# Single substitutions in a minibinder against a Pseudomonadaceae acyl-CoA thioesterase

The target was an acyl-CoA thioesterase from Pseudomonadaceae.

Target sequence: MTDTKGPLIYSTELPIRYGDMDSNQHVNNTRYYQYLEEARIEWLDGLGAHRRQVGQGLVLLTCTHHFLKPLFHPGTVIVELYAGVVGRTSLTLEHKMYSKGSPDLVGHGDVKMVWIDVASQRPIPVPDSVRAAMGAELLAAD

Starting binder sequence: DDDDEALIERIISLYAQLARDPNDAAAIAAYIDGIEELLFQDGSSGTLMVDFPDGSYYVTEVEPRN

This is the structural model for those sequences.
Amino acid sequence: MTDTKGPLIYSTELPIRYGDMDSNQHVNNTRYYQYLEEARIEWLDGLGAHRRQVGQGLVLLTCTHHFLKPLFHPGTVIVELYAGVVGRTSLTLEHKMYSKGSPDLVGHGDVKMVWIDVASQRPIPVPDSVRAAMGAELLAAD
Amino acid sequence: DDDDEALIERIISLYAQLARDPNDAAAIAAYIDGIEELLFQDGSSGTLMVDFPDGSYYVTEVEPRN
Repeated sequence: MTDTKGPLIYSTELPIRYGDMDSNQHVNNTRYYQYLEEARIEWLDGLGAHRRQVGQGLVLLTCTHHFLKPLFHPGTVIVELYAGVVGRTSLTLEHKMYSKGSPDLVGHGDVKMVWIDVASQRPIPVPDSVRAAMGAELLAAD
Repeated sequence: DDDDEALIERIISLYAQLARDPNDAAAIAAYIDGIEELLFQDGSSGTLMVDFPDGSYYVTEVEPRN
């Protein structure tokens, strides 16, 4: 397996809600996965890749995260998505998470997803728009 | 890779089975085992969250294999 870090392909800012915190006054660890999910859905929605195709589903195979620093309310989390390995029916994204206003890495990890046909429940090829996006770097300037 | 495709198909078959019968203990164990095998092949580590079709989840720590 080649472990390759590809280009930054998406970045988003998400508000931290008061209800995201647990009794220890940190954002609950399970909420991190919800921030990651929102970032992925935003990215895919922008590509028209999932919700616009009748009969297709997306299954999250793996999702890992290394928890380095806590998050707190009030605040804004930044999620950066990086292109990973692209297979025929699956793809991997890597992510980095930050608290807005700090350069310190809050956490990082990766996710592997697969597209399926809902009727047959069988894997199907990664949509063309998604495959194209995996090769496109998010540039800071023209 | 080609090896990933066969494992992915098996995992998706188990996912579909669990959508129909969420309390199938043997399928649950096989599903988690398949996902952990996929992580091993990919070299991933950290806190793993596994989603099930019924909206439940499983969380575990996965150490580097290399």

All structures and outcomes below were predicted by a structural model and have not been verified by experiment.

## Glu5Asp

Binder Glu5, in the first helix, formed a salt bridge with target Arg88. Shortening it to aspartate was predicted to be harmless but brought no gain, so the starting design remained the current lead. Asp5 still reached Arg88, suggesting that the charge mattered more than side-chain length.

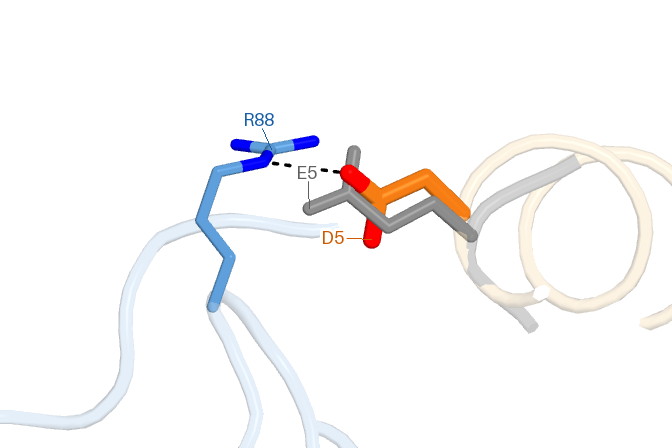
Glu5Asp and target Arg88, with the old side chain in gray, the new one in orange and the target in blue. Only one of the repeated predictions is pictured each time, with dashes for its possible hydrogen bonds; some don't hold up in repeat predictions, and the text doesn't count them.

## Ala16Met

Further along that helix, Ala16 rested against target Gln121. Methionine here was predicted to be neutral and was not retained. It met the same glutamine and found no additional partner, which may explain why the extra bulk added nothing.

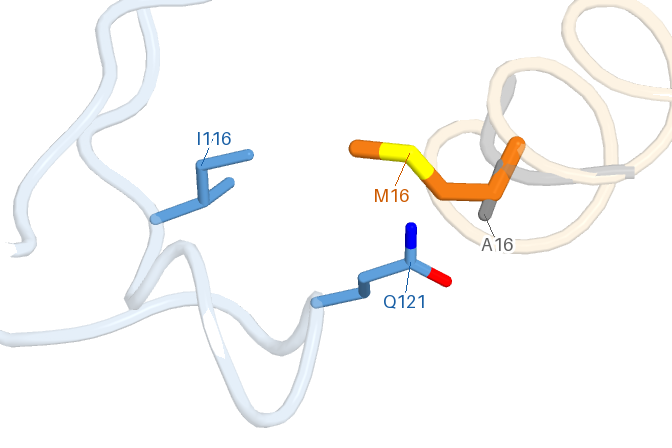
Ala16Met with target Ile116 and Gln121.

## Asp51Met

Asp51, in the binder's first strand, only grazed target Leu60. Its replacement by methionine was predicted to be harmful and was discarded. Met51 had no consistent target contact, while binder Ile35 gained one with target Thr62. These contacts did not explain the decline.

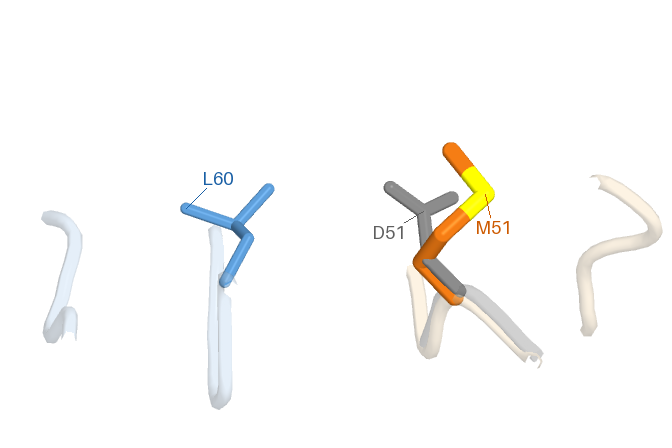
Asp51Met with target Leu60.

## Glu5Leu

This variant put leucine in place of Glu5, the binder's partner for target Arg88. The substitution was predicted to be very harmful and was dropped. The binder could no longer be placed reliably on the target. Since aspartate had been tolerated, the likely cause was the loss of a negative charge opposite the arginine.

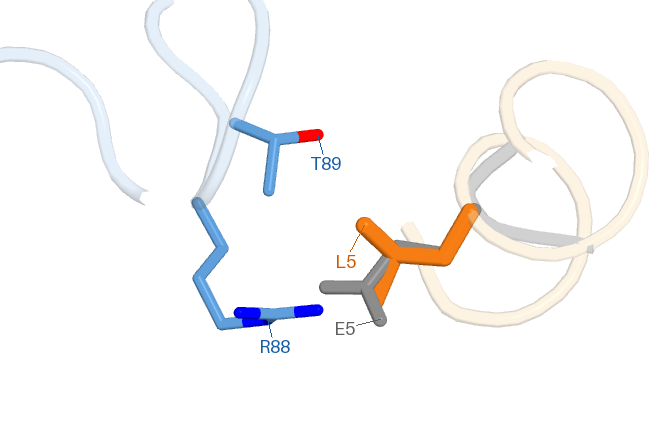
Glu5Leu, overlaid on the earlier design's pose, with target Arg88 and Thr89.

## Leu39Val

In the binder's second helix, Leu39 lay against target Thr62 and Thr64. Valine was predicted to be helpful, and this variant became the current lead. Val39 kept only the Thr62 contact, and neighboring binder Leu38 now reached Thr62 too. A smaller side chain may have let the helix settle more comfortably against the target strand.

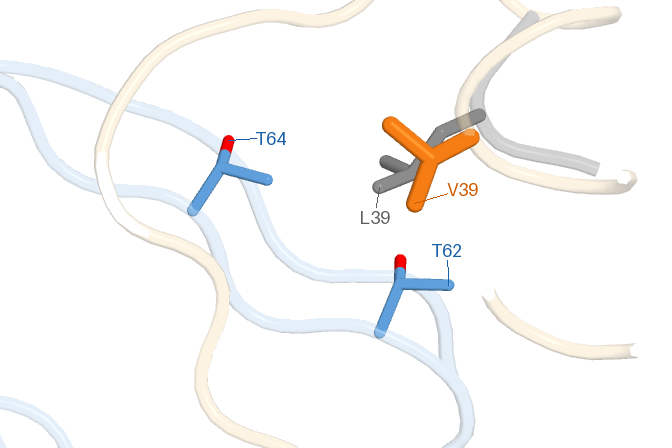
Leu39Val with target Thr62 and Thr64.

## Glu9Asp

Glu9, in the binder's first helix, leaned on target Pro123. The change to aspartate was predicted to be harmless, and the current lead stood. Asp9 only brushed the proline, implying that close contact there contributed little.

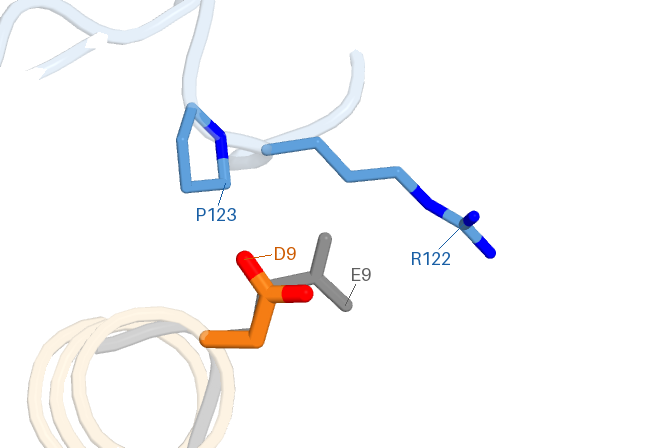
Glu9Asp with target Arg122 and Pro123.

## Leu38Phe

From the second helix, binder Leu38 contacted target Leu61, Thr62 and Lys112. Phenylalanine was predicted to be strongly harmful and was rejected. Phe38 held on to Leu61 and Lys112 but not Thr62, and binder Ile8 lost its contact with Leu61. The rigid ring probably fitted poorly where both helices converged on that target leucine.

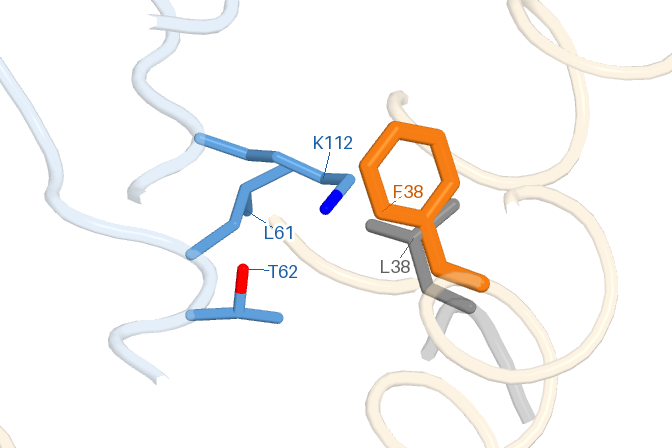
Leu38Phe with target Leu61, Thr62 and Lys112.

## Thr47Val

Thr47, in the binder's first strand, paired backbone to backbone with target His65, made a backbone hydrogen bond to Tyr33 and touched Phe67. A valine there was predicted to make no real difference and was not adopted. All these interactions survived. Elsewhere, binder Ser45 gained a backbone hydrogen bond to target Thr64, and binder Ile12 lost target Pro123. Valine resembles threonine in shape, so the hydroxyl appeared dispensable.

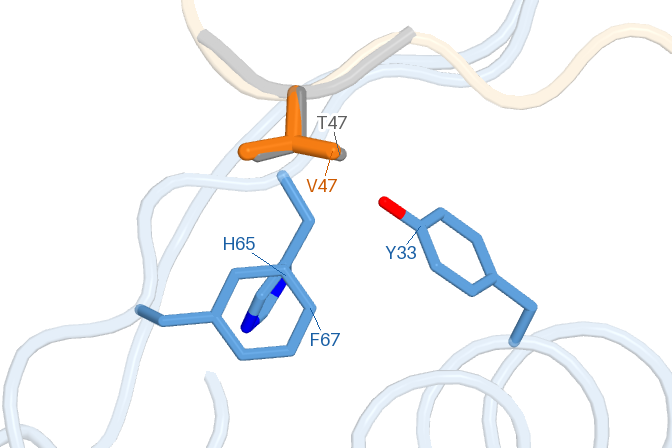
Thr47Val with target Tyr33, His65 and Phe67.

## Ile11Leu

Ile11, in the binder's first helix, made only marginal contact with target Leu61. Exchanging it for leucine was predicted to be helpful, and the substitution joined Leu39Val in the current lead. Leu11 sat firmly against Leu61, although binder Thr47 lost its hydrogen bond to target Tyr33 and binder Tyr57 parted from target Thr30. Leucine branches further from the backbone and suits helices well, so improved nonpolar packing plausibly outweighed those losses.

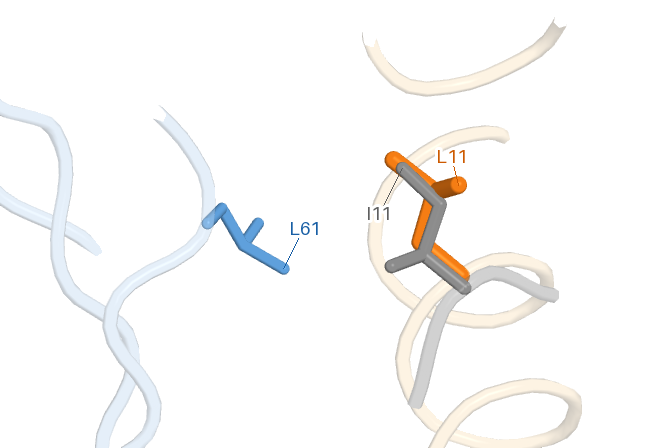
Ile11Leu with target Leu61.

## Met49Leu

Binder Met49, in the first strand, lay against target Tyr33 and shared a backbone hydrogen bond with Cys63. Leucine was predicted to be harmless, without displacing the current lead. Both interactions persisted, presumably because strand pairing relies on the main chain and another nonpolar side chain could cover the tyrosine.

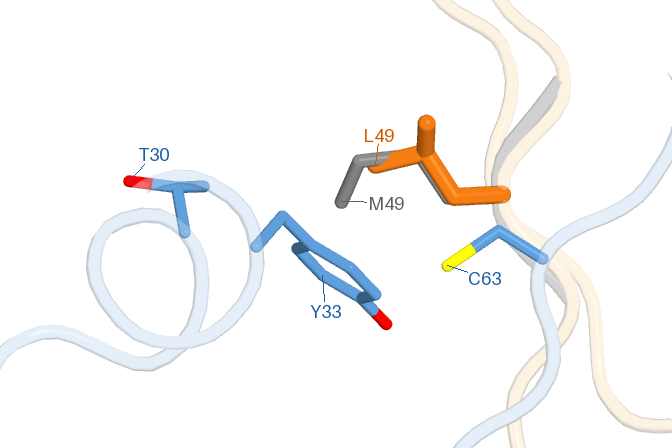
Met49Leu with target Thr30, Tyr33 and Cys63.

## Tyr15Arg

Tyr15, in the binder's first helix, covered target Val59. The arginine variant was predicted to be on a par with the current lead and was not kept. Arg15 maintained the contact, while binder Leu48 lost target Thr62. The long aliphatic stem of arginine may have stood in for the ring.

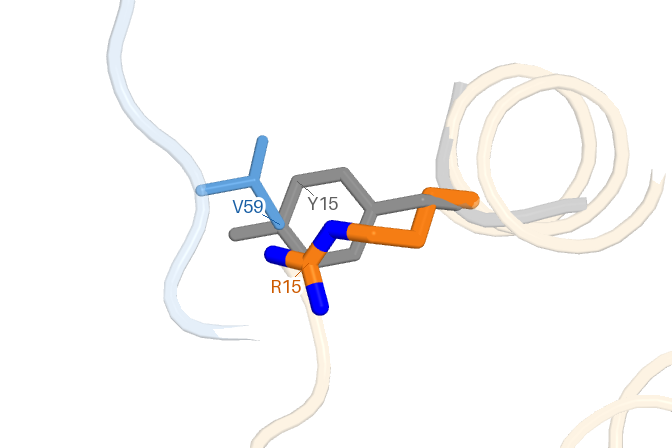
Tyr15Arg with target Val59.

## Gly46Thr

Gly46, in the loop before the binder's first strand, lightly touched target His65 and His66. Introducing threonine was predicted to be severely harmful, and glycine stayed. Thr46 contacted target Thr64 and His66, and binder Thr47 regained its bond to target Tyr33. However, target Lys112 lost both its contact with binder Leu38 and its salt bridge with binder Asp42, and the hydrogen bond from binder Ser44 to target Asp110 disappeared. The added side chain probably reshaped the loop and drew these residues away from their partners.

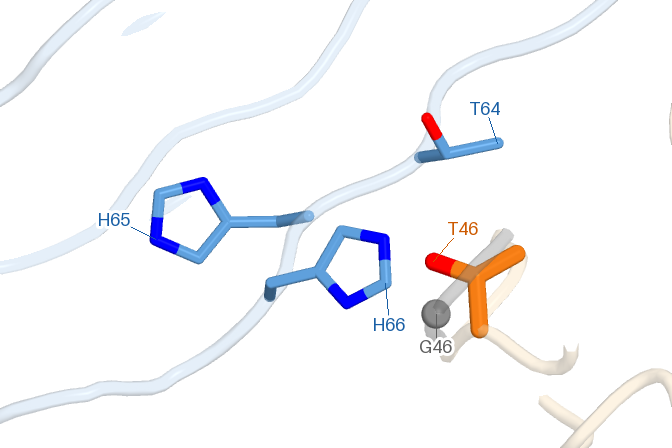
Gly46Thr with target Thr64, His65 and His66.

## Asp3Glu

Asp3, near the start of the binder's first helix, had no persistent contact with the target. Glutamate was predicted to be neutral and was not carried forward. It likewise found no partner, consistent with a conservative change outside the interface.

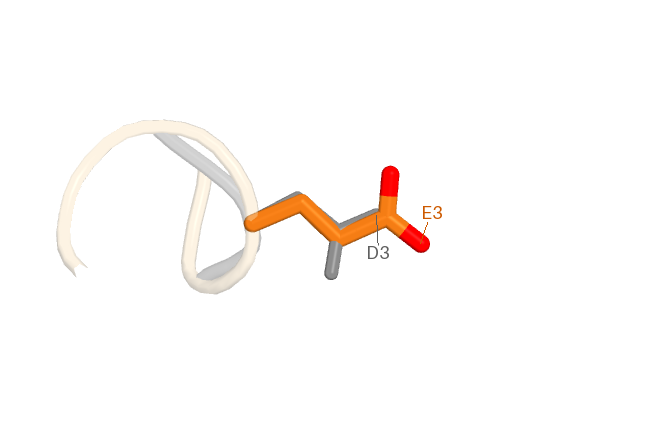
Asp3Glu, with no target residue near enough to be drawn.

## Ile8Tyr

Binder Ile8, in the first helix, nestled against target Leu61 and Val114. Tyrosine in its place was predicted to be harmful and was set aside. Tyr8 kept both contacts, reached target Ser90 and Lys112, and hydrogen-bonded to Ser90. Binder Thr47 and Tyr57 recovered their links to target Tyr33 and Thr30, respectively, but binder Ile12 lost target Pro123. The large ring may have disturbed the seating of the helix, although the contacts alone gave no clear explanation.

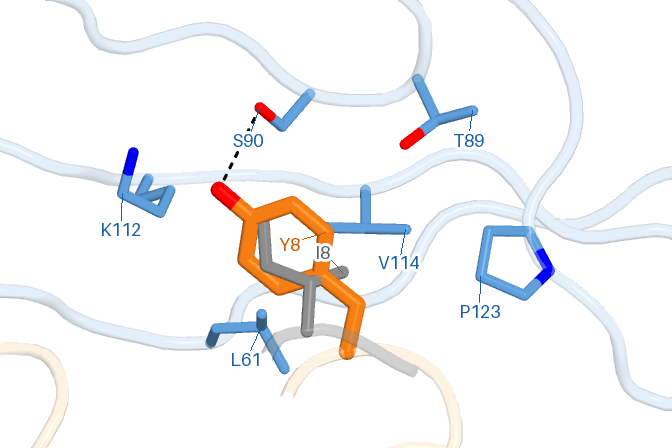
Ile8Tyr with target Leu61, Thr89, Ser90, Lys112, Val114 and Pro123.

## Ile35Val

In the current lead, Ile35 of the second helix touched target Leu61 and Thr62. Trimming it to valine was predicted to be harmless, but offered no advantage and was not retained. Val35 reached only Thr62, which binder Leu48 no longer touched. Binder Ser44 gained a hydrogen bond to target Thr64, and binder Tyr57 met target Thr30. Binder Ile8, Leu11 and Leu38 still surrounded Leu61, perhaps making the lost contact redundant.

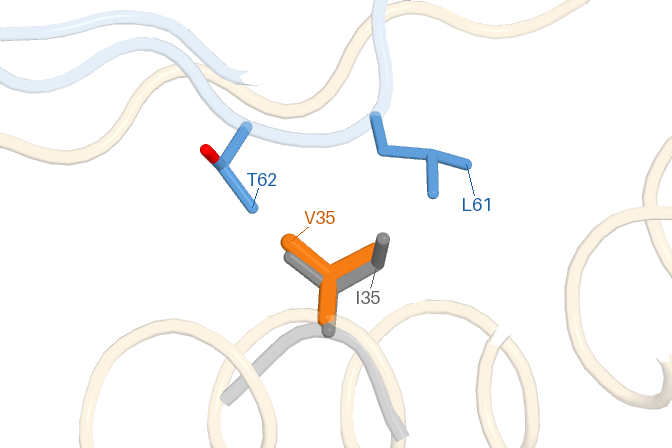
Ile35Val with target Leu61 and Thr62.

## Tyr15Leu

Leucine next replaced binder Tyr15, the first-helix residue lying over target Val59. This was predicted to be very harmful, and the tyrosine was kept. The model gave no dependable bound arrangement from which to read contacts. Tyrosine and arginine are both long and polar at the tip, so leucine may have lacked the reach or the polar end that this position favored.

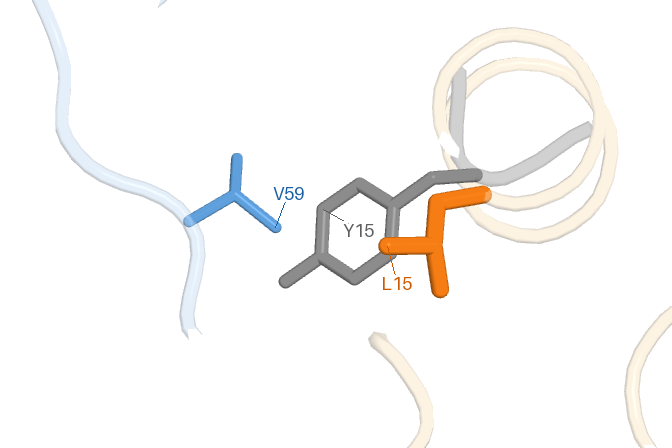
Tyr15Leu with target Val59.

## Ser45Asn

Binder loop residue Ser45 held target His66 through both backbone and side-chain hydrogen bonds. Asparagine was predicted to be harmless, leaving the current lead unchanged. Asn45 preserved the bonding, and binder Ser44 added a hydrogen bond to target Thr64. The amide apparently served as well as the hydroxyl.

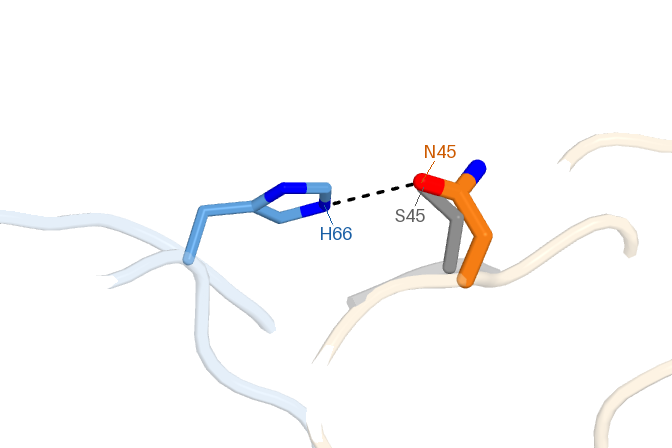
Ser45Asn with target His66.

## Gly46Ile

This variant placed isoleucine at binder Gly46, the loop residue that skimmed target His65 and His66. It was predicted to be highly harmful and was discarded. Ile46 pressed against target Thr64 and His66, and binder Tyr57 regained target Thr30. As with threonine, binder Leu38 and Asp42 separated from target Lys112, and binder Ser44 from target Asp110. The repeated pattern suggested that the loop needed the small size or backbone freedom of glycine, though only β-branched replacements were examined.

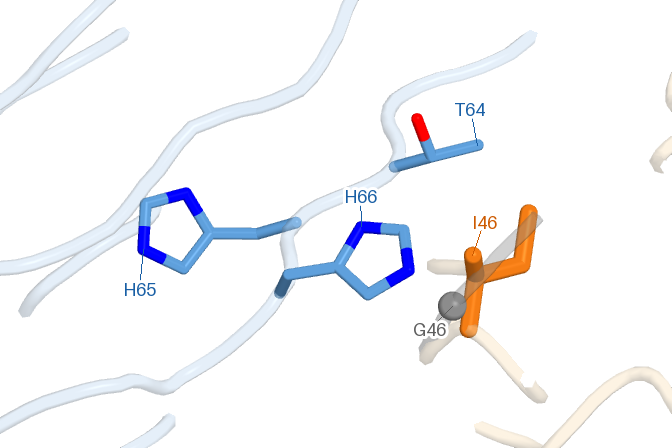
Gly46Ile with target Thr64, His65 and His66.

## Ser45Leu

Binder Ser45, the loop's hydrogen-bonding partner for target His66, was changed to leucine. The effect was predicted to be strongly harmful, and serine remained. Leu45 lost the hydrogen bonds and made only glancing contact with target Thr64 and His66. Binder Leu11 also came away from target Leu61, although binder Thr47 recovered its bond to target Tyr33. Given the tolerance for asparagine, which is of similar size, the missing polar group was the likely cause.

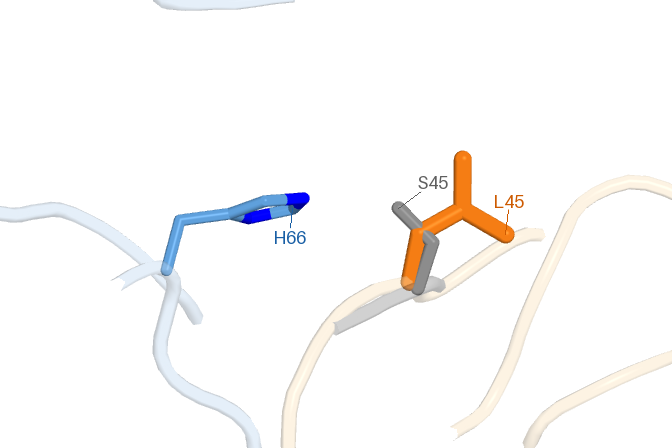
Ser45Leu with target His66.

## The final design and the target's preferences

The best design overall carried Ile11Leu and Leu39Val. It was predicted to improve on the starting binder, and its interface was modelled with confidence.

Final binder sequence: DDDDEALIERLISLYAQLARDPNDAAAIAAYIDGIEELVFQDGSSGTLMVDFPDGSYYVTEVEPRN

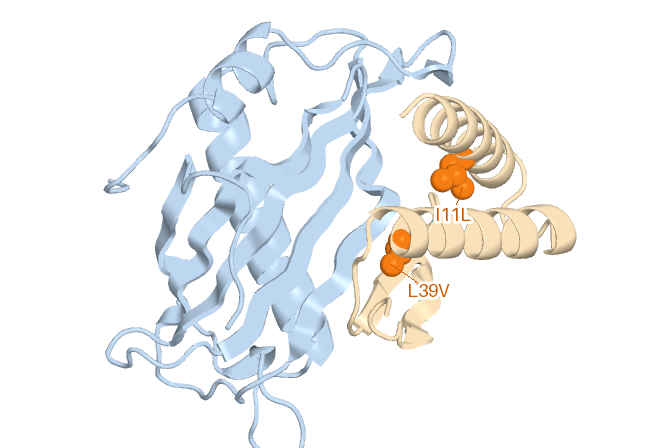
The final complex, with the target in pale blue, the binder in pale orange and the side chains changed by Ile11Leu and Leu39Val as orange spheres.

The predictions favored medium-sized aliphatic side chains over the target's strands. Binder Ile8, Leu11, Ile35 and Leu38 enclosed target Leu61, binder Val39 met target Thr62, and binder Ile12 covered target Val59, Val114, Ile116 and Pro123. Both gains came from modest adjustments of shape in this patch. Nearby, target Val59 was served by a long, polar-tipped residue at binder position 15, either tyrosine or arginine. Binder positions 47 and 49 paired with the backbone of target His65 and Cys63 and accepted side chains of similar bulk.

Among polar contacts, the predictions favored an acidic residue at binder position 5 for target Arg88 and a compact hydrogen-bonding residue at position 45 for target His66. Glycine at position 46 appeared to keep binder Asp42 paired with target Lys112 and binder Ser44 with target Asp110. The binder changes that the predictions argued against were the aromatic replacements at positions 8 and 38, leucine at positions 5, 15 and 45, β-branched residues at position 46, and methionine at position 51.